The target is a periplasmic protein from Helicobacter, or possibly one domain of it. Its site is largely helical, with an adjoining loop, and mixes aromatic and methionine side chains with charged ones.

Target sequence: MCTGLLAESNPFESKSDKELIDMAGKVVPNQVPDYKMELYKRTKKMKPEQRKKFYEKVMASADKNTANMTMEDFGKRMEAIHAAMKARIAKMTRAQFKASGLFWDRGPHGPGCPCDHGPHGDHKPPHPHD

The binder is an antibody Fv with this starting sequence: VH: EVQLVQSGAEVKKPGESLKISCKGSGYGDDEPNTGWVRQMPGKGLEWMGIINPYGFMARYSPSFQGQVTISADKSISTAYLQWSSLKASDTAMYYCARISIELVSGDVFQYWGQGTLVTVSS VL: QSVLTQPPSVSGAPGQRVTISCTGSSSLTRKMSDVHWYQQLPGTAPKLLIYGNKNRPSGVPDRFSGSKSGTSASLAITGLQSEDEADYYCQSEDYFLKLFVFGGGTKLTVL

A model of the two together, with the target as the first chain:
Amino acid sequence: MCTGLLAESNPFESKSDKELIDMAGKVVPNQVPDYKMELYKRTKKMKPEQRKKFYEKVMASADKNTANMTMEDFGKRMEAIHAAMKARIAKMTRAQFKASGLFWDRGPHGPGCPCDHGPHGDHKPPHPHD
Amino acid sequence: EVQLVQSGAEVKKPGESLKISCKGSGYGDDEPNTGWVRQMPGKGLEWMGIINPYGFMARYSPSFQGQVTISADKSISTAYLQWSSLKASDTAMYYCARISIELVSGDVFQYWGQGTLVTVSS
Amino acid sequence: QSVLTQPPSVSGAPGQRVTISCTGSSSLTRKMSDVHWYQQLPGTAPKLLIYGNKNRPSGVPDRFSGSKSGTSASLAITGLQSEDEADYYCQSEDYFLKLFVFGGGTKLTVL
Repeated sequence: MCTGLLAESNPFESKSDKELIDMAGKVVPNQVPDYKMELYKRTKKMKPEQRKKFYEKVMASADKNTANMTMEDFGKRMEAIHAAMKARIAKMTRAQFKASGLFWDRGPHGPGCPCDHGPHGDHKPPHPHD
Repeated sequence: EVQLVQSGAEVKKPGESLKISCKGSGYGDDEPNTGWVRQMPGKGLEWMGIINPYGFMARYSPSFQGQVTISADKSISTAYLQWSSLKASDTAMYYCARISIELVSGDVFQYWGQGTLVTVSS
Repeated sequence: QSVLTQPPSVSGAPGQRVTISCTGSSSLTRKMSDVHWYQQLPGTAPKLLIYGNKNRPSGVPDRFSGSKSGTSASLAITGLQSEDEADYYCQSEDYFLKLFVFGGGTKLTVL
């Protein structure tokens, strides 16, 4: 029997963890909010060290998948993602926003992007200090 | 009601380490990200960095990358700012601020701590 | 690199209107993101004054207003009062870097 009691499913819900990691940086901007919400759903159940390692893999994959973009195209991508995030959040109730995980990660690039610098040449990935 | 309470003023010597704290209350389960802001004597506000309550995905202003460490402990609703080796130029007021849980117009610092004055002198 | 430029000071007489500008510059950014404004009364922590370019939180008088056009934002204060004497900061986000940037601040003096 169908699952008609569920409204809409997240399009990333059926993806494996590996698939989600591998597609980081390649998600169409309008789908990035759903992608981030699925990552949050999976990672909020993880222990802190597991969650950190998962996001490190996401960051590395996003860096690899965007490495050959020109700075202009990367900037356009980040603008599109920012607009998509803002539009999605604007349609949420306060309760939906808190539950979504977007409350903690509403930026224009994918979760765990290691670059906290401008698009000016070589930058080392930022690291959390312990 | 939401409150941010910072640790007390500090008087330190150059080369000493320091860890100051920012404890939040009134959020229930929805504790927001915590940012740190420096204000040198007679100067403006400078954003230093931000961290989520679970202690990962810290982001630093380029001016502070490698100069300080921001951390968090979700179990006690507390964020930290620490130096491994203080300099006289670190003398400043340090504010913690947390983003709004109710305002969806970007990352808005709605809640502010009272500030922690750090004085570093020989 | 993103910099928010504010005039260092502005002044006005009681009852008058003053404006404080906040102008973004970045070689890689074509648009200024949403701008927020903070008031810092002497000896106190900053307080949110305007968010999302033009919205007032509860408790902020309607003589404070914000606007944004192109790469510039403005805070207007009408009916100027002595208690408005404070430092005012704009703040925005560099969305390429997920960084917050404060303007240099503007000291408002009521003559």

All structures and effects on binding described here are computed, and none is measured. Binder residues carry H: for the heavy chain or L: for the light chain and are numbered sequentially along each; target residues have no prefix.

In the starting design, the heavy chain gathers around Phe103, Trp104 and Arg106, while CDR-L3 lies against Gly75, Glu79, His82 and His109. Salt bridges join H:Asp30 to Lys98, H:Asp107 to Arg106 and L:Asp34 to Lys86. Each mutant is compared with its parent, the best design up to that point.

Changing H:Asn52 to Gln in CDR-H2 leaves computed binding about the same. The asparagine only grazes Trp104, whereas the longer glutamine hydrogen-bonds to its backbone in a shifted pose. The new bond brings no net benefit, and the parent is kept.

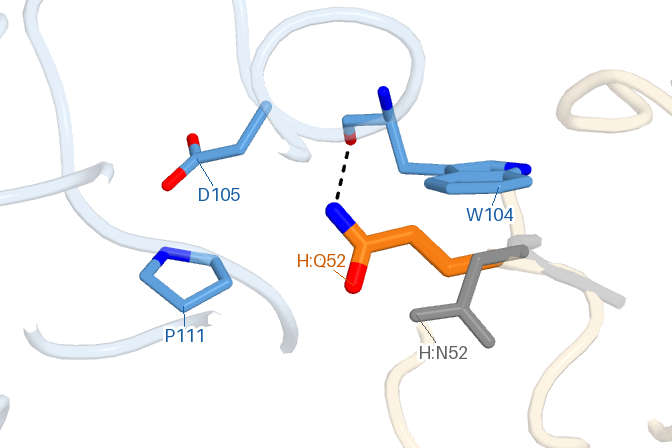
H:Asn52 to Gln beside Trp104, Asp105 and Pro111, with the old side chain gray, the new one orange and target residues blue. Throughout, dashed lines are the polar contacts of just the one model drawn; the text follows the consensus of the predictions, so the two can differ.

The CDR-L1 mutant L:Arg30 to Leu is less likely to bind, by the model. The arginine makes only marginal contact with Glu79, yet with leucine the antibody cannot be placed reliably. A positive charge near this acidic residue may matter more than the slight contact suggests, and the arginine stays.

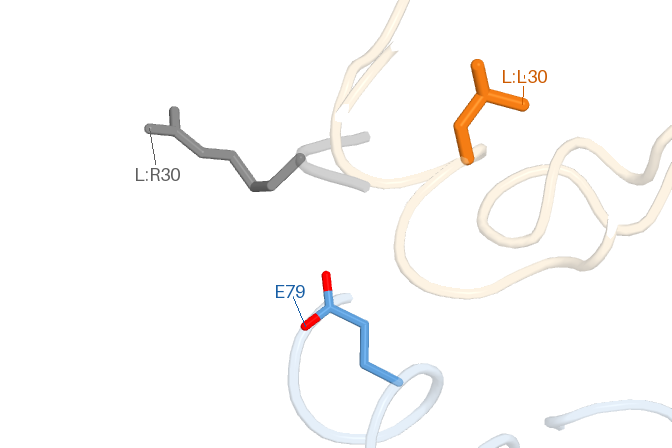
L:Arg30 to Leu near Glu79, with the mutant laid onto the parent's pose.

Combining H:Tyr54 to Arg in CDR-H2 with H:Ile101 to Leu in CDR-H3 makes no appreciable difference to computed binding. The pose moves and H:Arg54 adds a backbone hydrogen bond to Arg51, but the two positions still rest against Trp104 and Phe103, respectively. This preserved packing may explain why the pair is tolerated. Neither substitution is carried forward.

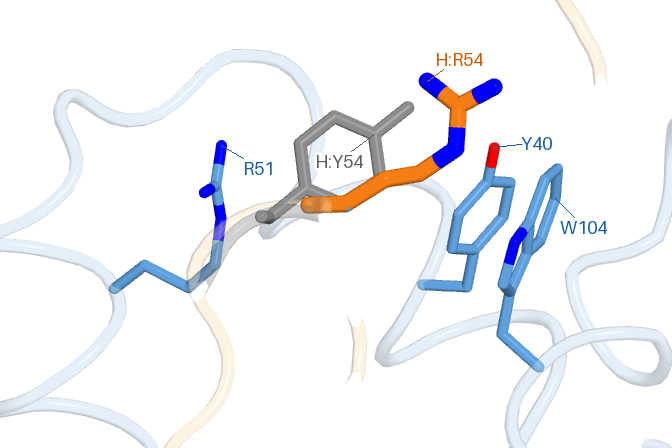
H:Tyr54 to Arg, shown with Tyr40, Arg51 and Trp104.

With L:Asp34 to Tyr in CDR-L1, computed binding goes down. The aspartate forms a salt bridge with Lys86, which a bulky, neutral ring cannot reproduce, and the mutant has no well-defined pose. The charge pair probably helps locate the light chain, and it is retained.

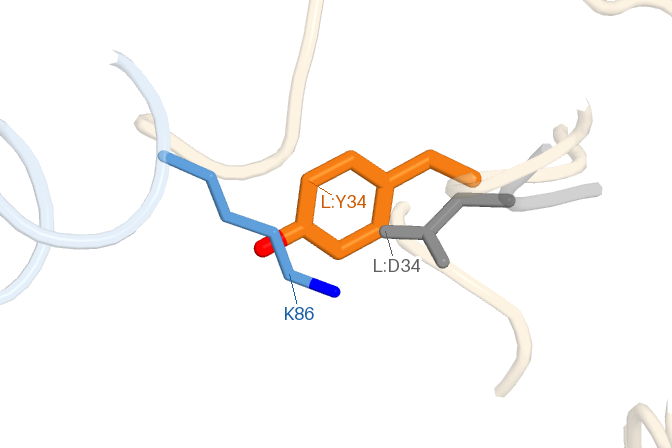
L:Asp34 to Tyr next to Lys86.

The modelled interface deteriorates on changing H:Asn52 to Asp. The parent's light contact with Trp104 gives way to an uncertain placement of the whole antibody, so asparagine remains. Since glutamine is tolerated and aspartate is nearly the same size as asparagine, the likely cause is the added negative charge or the loss of the amide's hydrogen-bond donor.

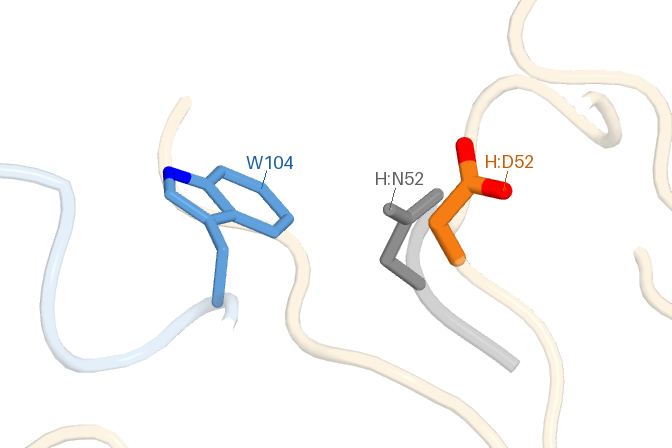
H:Asn52 to Asp next to Trp104.

A mutant pairing H:Leu103 to Ile in CDR-H3 with L:Phe96 to Trp in CDR-L3 is more likely to bind, by the model. Where the leucine scarcely reaches Arg106, H:Ile103 makes a backbone hydrogen bond to it. The larger ring of L:Trp96 lies against Met71, Phe74 and Pro126, replacing the phenylalanine's contacts with Gly75 and Glu79. The pose shifts, and H:Tyr54 gains a backbone hydrogen bond to Arg51. The benefit cannot be assigned to either substitution alone, and both enter the new parent.

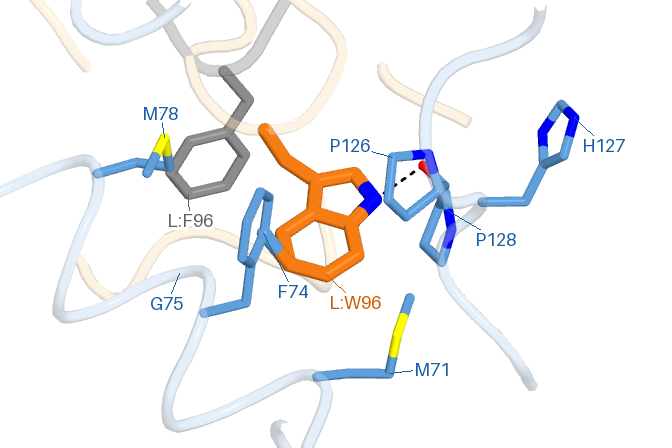
L:Phe96 to Trp among Met71, Phe74, Gly75, Met78, Pro126, His127 and Pro128.

Computed binding holds roughly level with H:Met57 to Val in CDR-H2. Methionine spans Tyr55 and Met59, while the shorter valine reaches only Met59. As the pose adjusts, H:Tyr54 picks up Tyr55, L:Trp96 trades Phe74 for Glu72, L:Lys98 meets Phe74, and the salt bridge from H:Asp107 to Arg106 is lost. Gains and losses appear to cancel, and the parent stands.

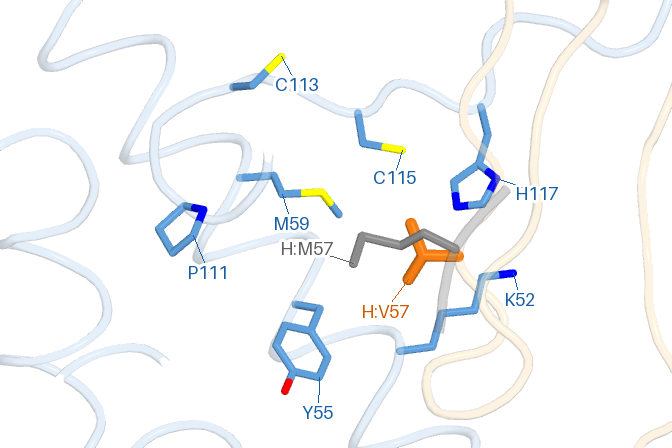
H:Met57 to Val, shown with Lys52, Tyr55, Met59, Pro111, Cys113, Cys115 and His117.

On changing L:Lys98 to Gly in CDR-L3, the modelled interface improves. Lysine leans against His109, whereas glycine forms a backbone hydrogen bond to it. Removing the side chain plausibly gives the main chain room and flexibility to approach the target loop. It also removes a positive charge that lies near Lys36 in the starting design. This mutant becomes the parent.

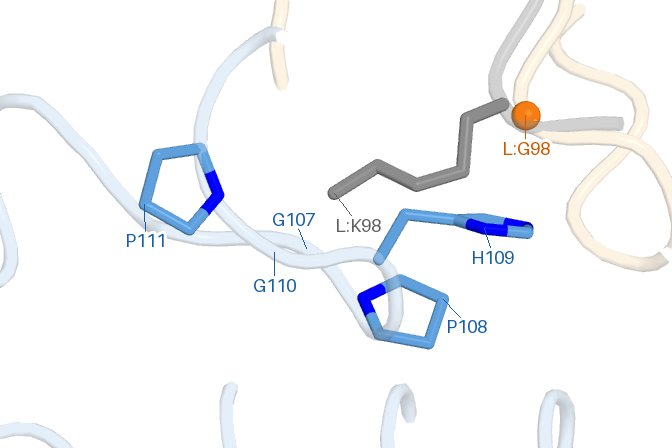
L:Lys98 to Gly beside Gly107, Pro108, His109, Gly110 and Pro111.

At the same position, L:Gly98 to Tyr sends computed binding down. The ring contacts Phe74, His109 and Cys113, and L:Tyr95 gains packing against His109. However, the glycine's hydrogen bond disappears, and the shifted pose also loses the backbone bond from H:Gly106 to Arg106. Extra packing apparently does not repay these losses, so glycine is kept.

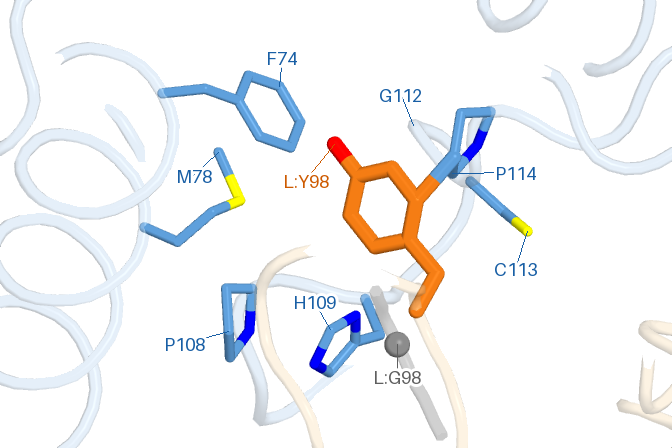
L:Gly98 to Tyr among Phe74, Met78, Pro108, His109, Gly112, Cys113 and Pro114.

With L:Trp96 to Ile, computed binding goes up. In the current parent, the tryptophan touches Gly75 and hydrogen-bonds to Glu79. Isoleucine fits against Gly75, Met78 and Glu79 and makes a backbone hydrogen bond to His109. Elsewhere, H:Glu102 gains a backbone bond to Arg94 and L:Tyr95 settles against Glu79. A compact, branched hydrophobic side chain seems to let CDR-L3 engage helix and loop together. The substitution is carried forward.

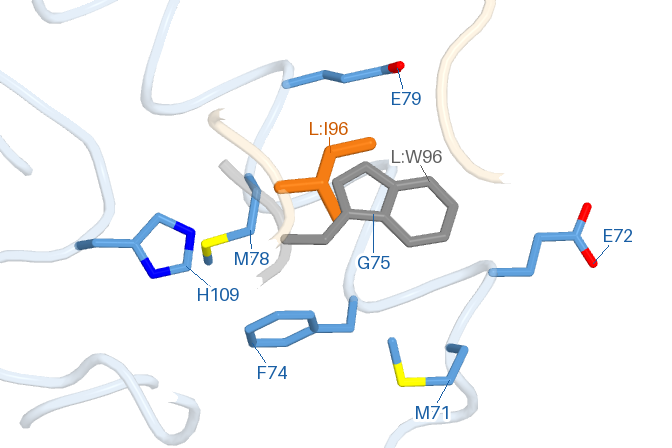
L:Trp96 to Ile, shown with Met71, Glu72, Phe74, Gly75, Met78, Glu79 and His109.

The neighbouring substitution L:Tyr95 to Lys makes the antibody less likely to bind, by the model. Tyrosine covers Met78, Glu79, His82 and Pro108, while lysine keeps only the His82 contact and the backbone bond to His109. Packing of L:Ile96 with Met78 and of H:Asn33 with Trp104 is also lost, although H:Asp30 gains packing with Lys98. A slender, charged chain probably cannot fill the ring's space, and tyrosine stays.

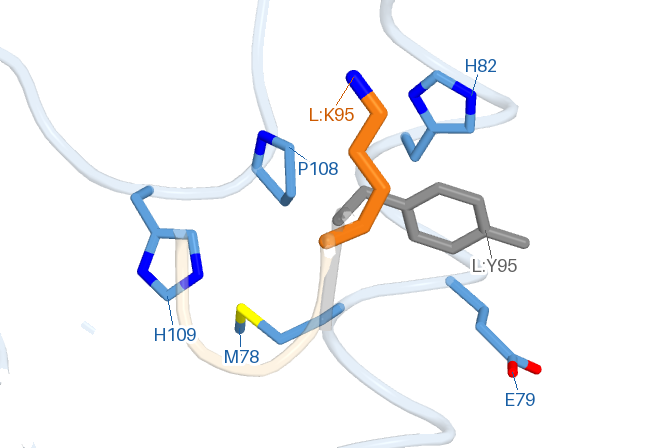
L:Tyr95 to Lys among Met78, Glu79, His82, Pro108 and His109.

When L:Arg30 to Asp is combined with L:Gly98 to Leu, the modelled interface deteriorates sharply. L:Asp30 has no stable target contact and may be repelled by Glu79, which the arginine brushes. L:Leu98 rests on His109 without the glycine's hydrogen bond. The backbone bonds from H:Glu102 to Arg94 and H:Gly106 to Arg106 vanish, as does the packing of H:Asn33 with Trp104. New contacts from H:Asp30 to Lys98 and L:Tyr95 to His82 do not compensate. Each substitution's share of the loss is unresolved, and neither is kept.

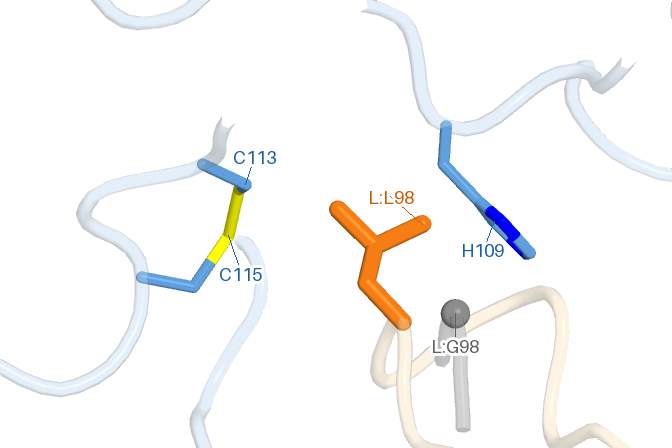
L:Gly98 to Leu beside His109, Cys113 and Cys115.

For H:Arg59 to Asn in CDR-H2, computed binding goes down. Arginine lies against His109, whereas asparagine meets His117 in an altered pose. H:Phe56 gains contact with Tyr55 and H:Val104 a backbone bond to Arg106, so the contacts do not fully explain the decline. The long side chain's reach to His109 may be what counts, and arginine is retained.

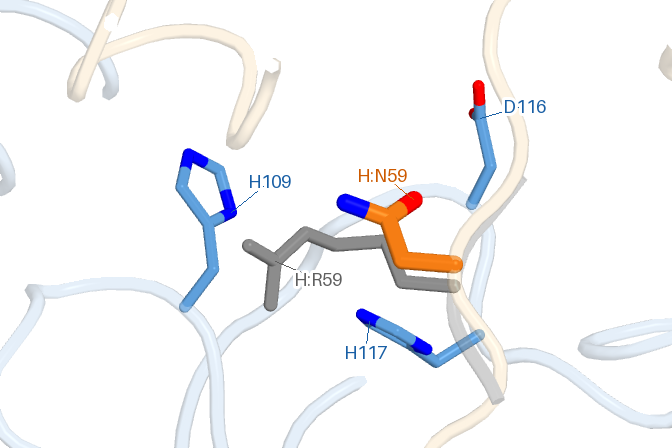
H:Arg59 to Asn near His109, Asp116 and His117.

The mutant L:Ile96 to Arg is less likely to bind, by the model. Arginine keeps the Gly75 contact, forms a salt bridge with Glu79 and hydrogen-bonds to the backbones of Met71 and Glu72. It gives up the packing against Met78 and the backbone bond to His109, which appear to be worth more than the new polar contacts. Isoleucine remains.

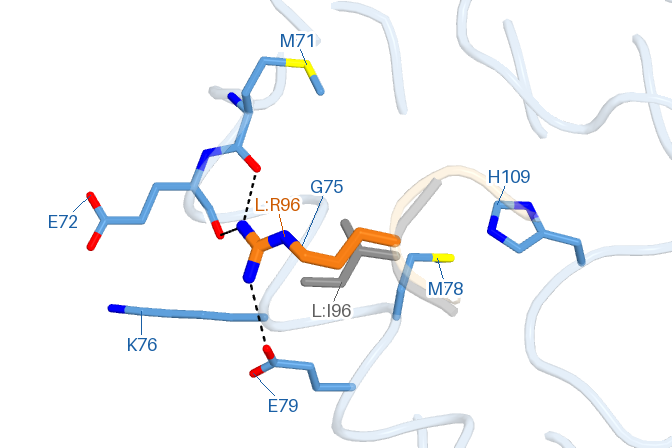
L:Ile96 to Arg among Met71, Glu72, Gly75, Lys76, Met78, Glu79 and His109.

The best design of the series differs from the start by H:Leu103 to Ile, L:Phe96 to Ile and L:Lys98 to Gly. By the model, it is far more likely to bind than the starting design, and its interface is predicted with confidence.

Its sequence is: VH: EVQLVQSGAEVKKPGESLKISCKGSGYGDDEPNTGWVRQMPGKGLEWMGIINPYGFMARYSPSFQGQVTISADKSISTAYLQWSSLKASDTAMYYCARISIEIVSGDVFQYWGQGTLVTVSS VL: QSVLTQPPSVSGAPGQRVTISCTGSSSLTRKMSDVHWYQQLPGTAPKLLIYGNKNRPSGVPDRFSGSKSGTSASLAITGLQSEDEADYYCQSEDYILGLFVFGGGTKLTVL

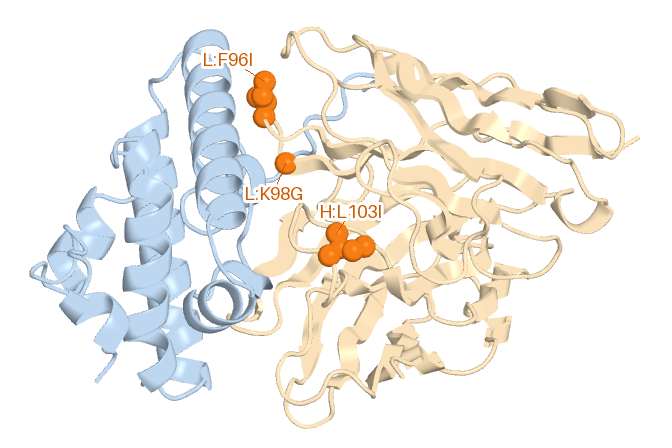
The whole final complex, with the target pale blue, the binder pale orange and side chains that differ from the start as orange spheres.

Against this target, the predictions favor a CDR-L3 that fits closely against both the helix around Met78 and the loop at His109. That calls for an aromatic ring at L:95, a compact hydrophobic side chain at L:96 and glycine at L:98, each with a backbone hydrogen bond to His109. On the heavy chain, they favor a neutral amide at H:52 beside Trp104 and a long arginine at H:59. The best model also surrounds Trp104 with H:Asn33, H:Pro53 and H:Tyr54, sets aliphatic H:Ile101 and H:Val104 against Phe103 and Phe97, and holds Arg106 through H:Asp107 and the CDR-H3 backbone, though these contributions are not tested singly. In CDR-L1, complementary charges are preferred, with L:Asp34 facing Lys86 and L:Arg30 near Glu79. The predictions argue against removing those charges, placing an acid at H:52, putting basic side chains at L:95 or L:96, or adding bulk at L:98, even where the substitution makes new contacts.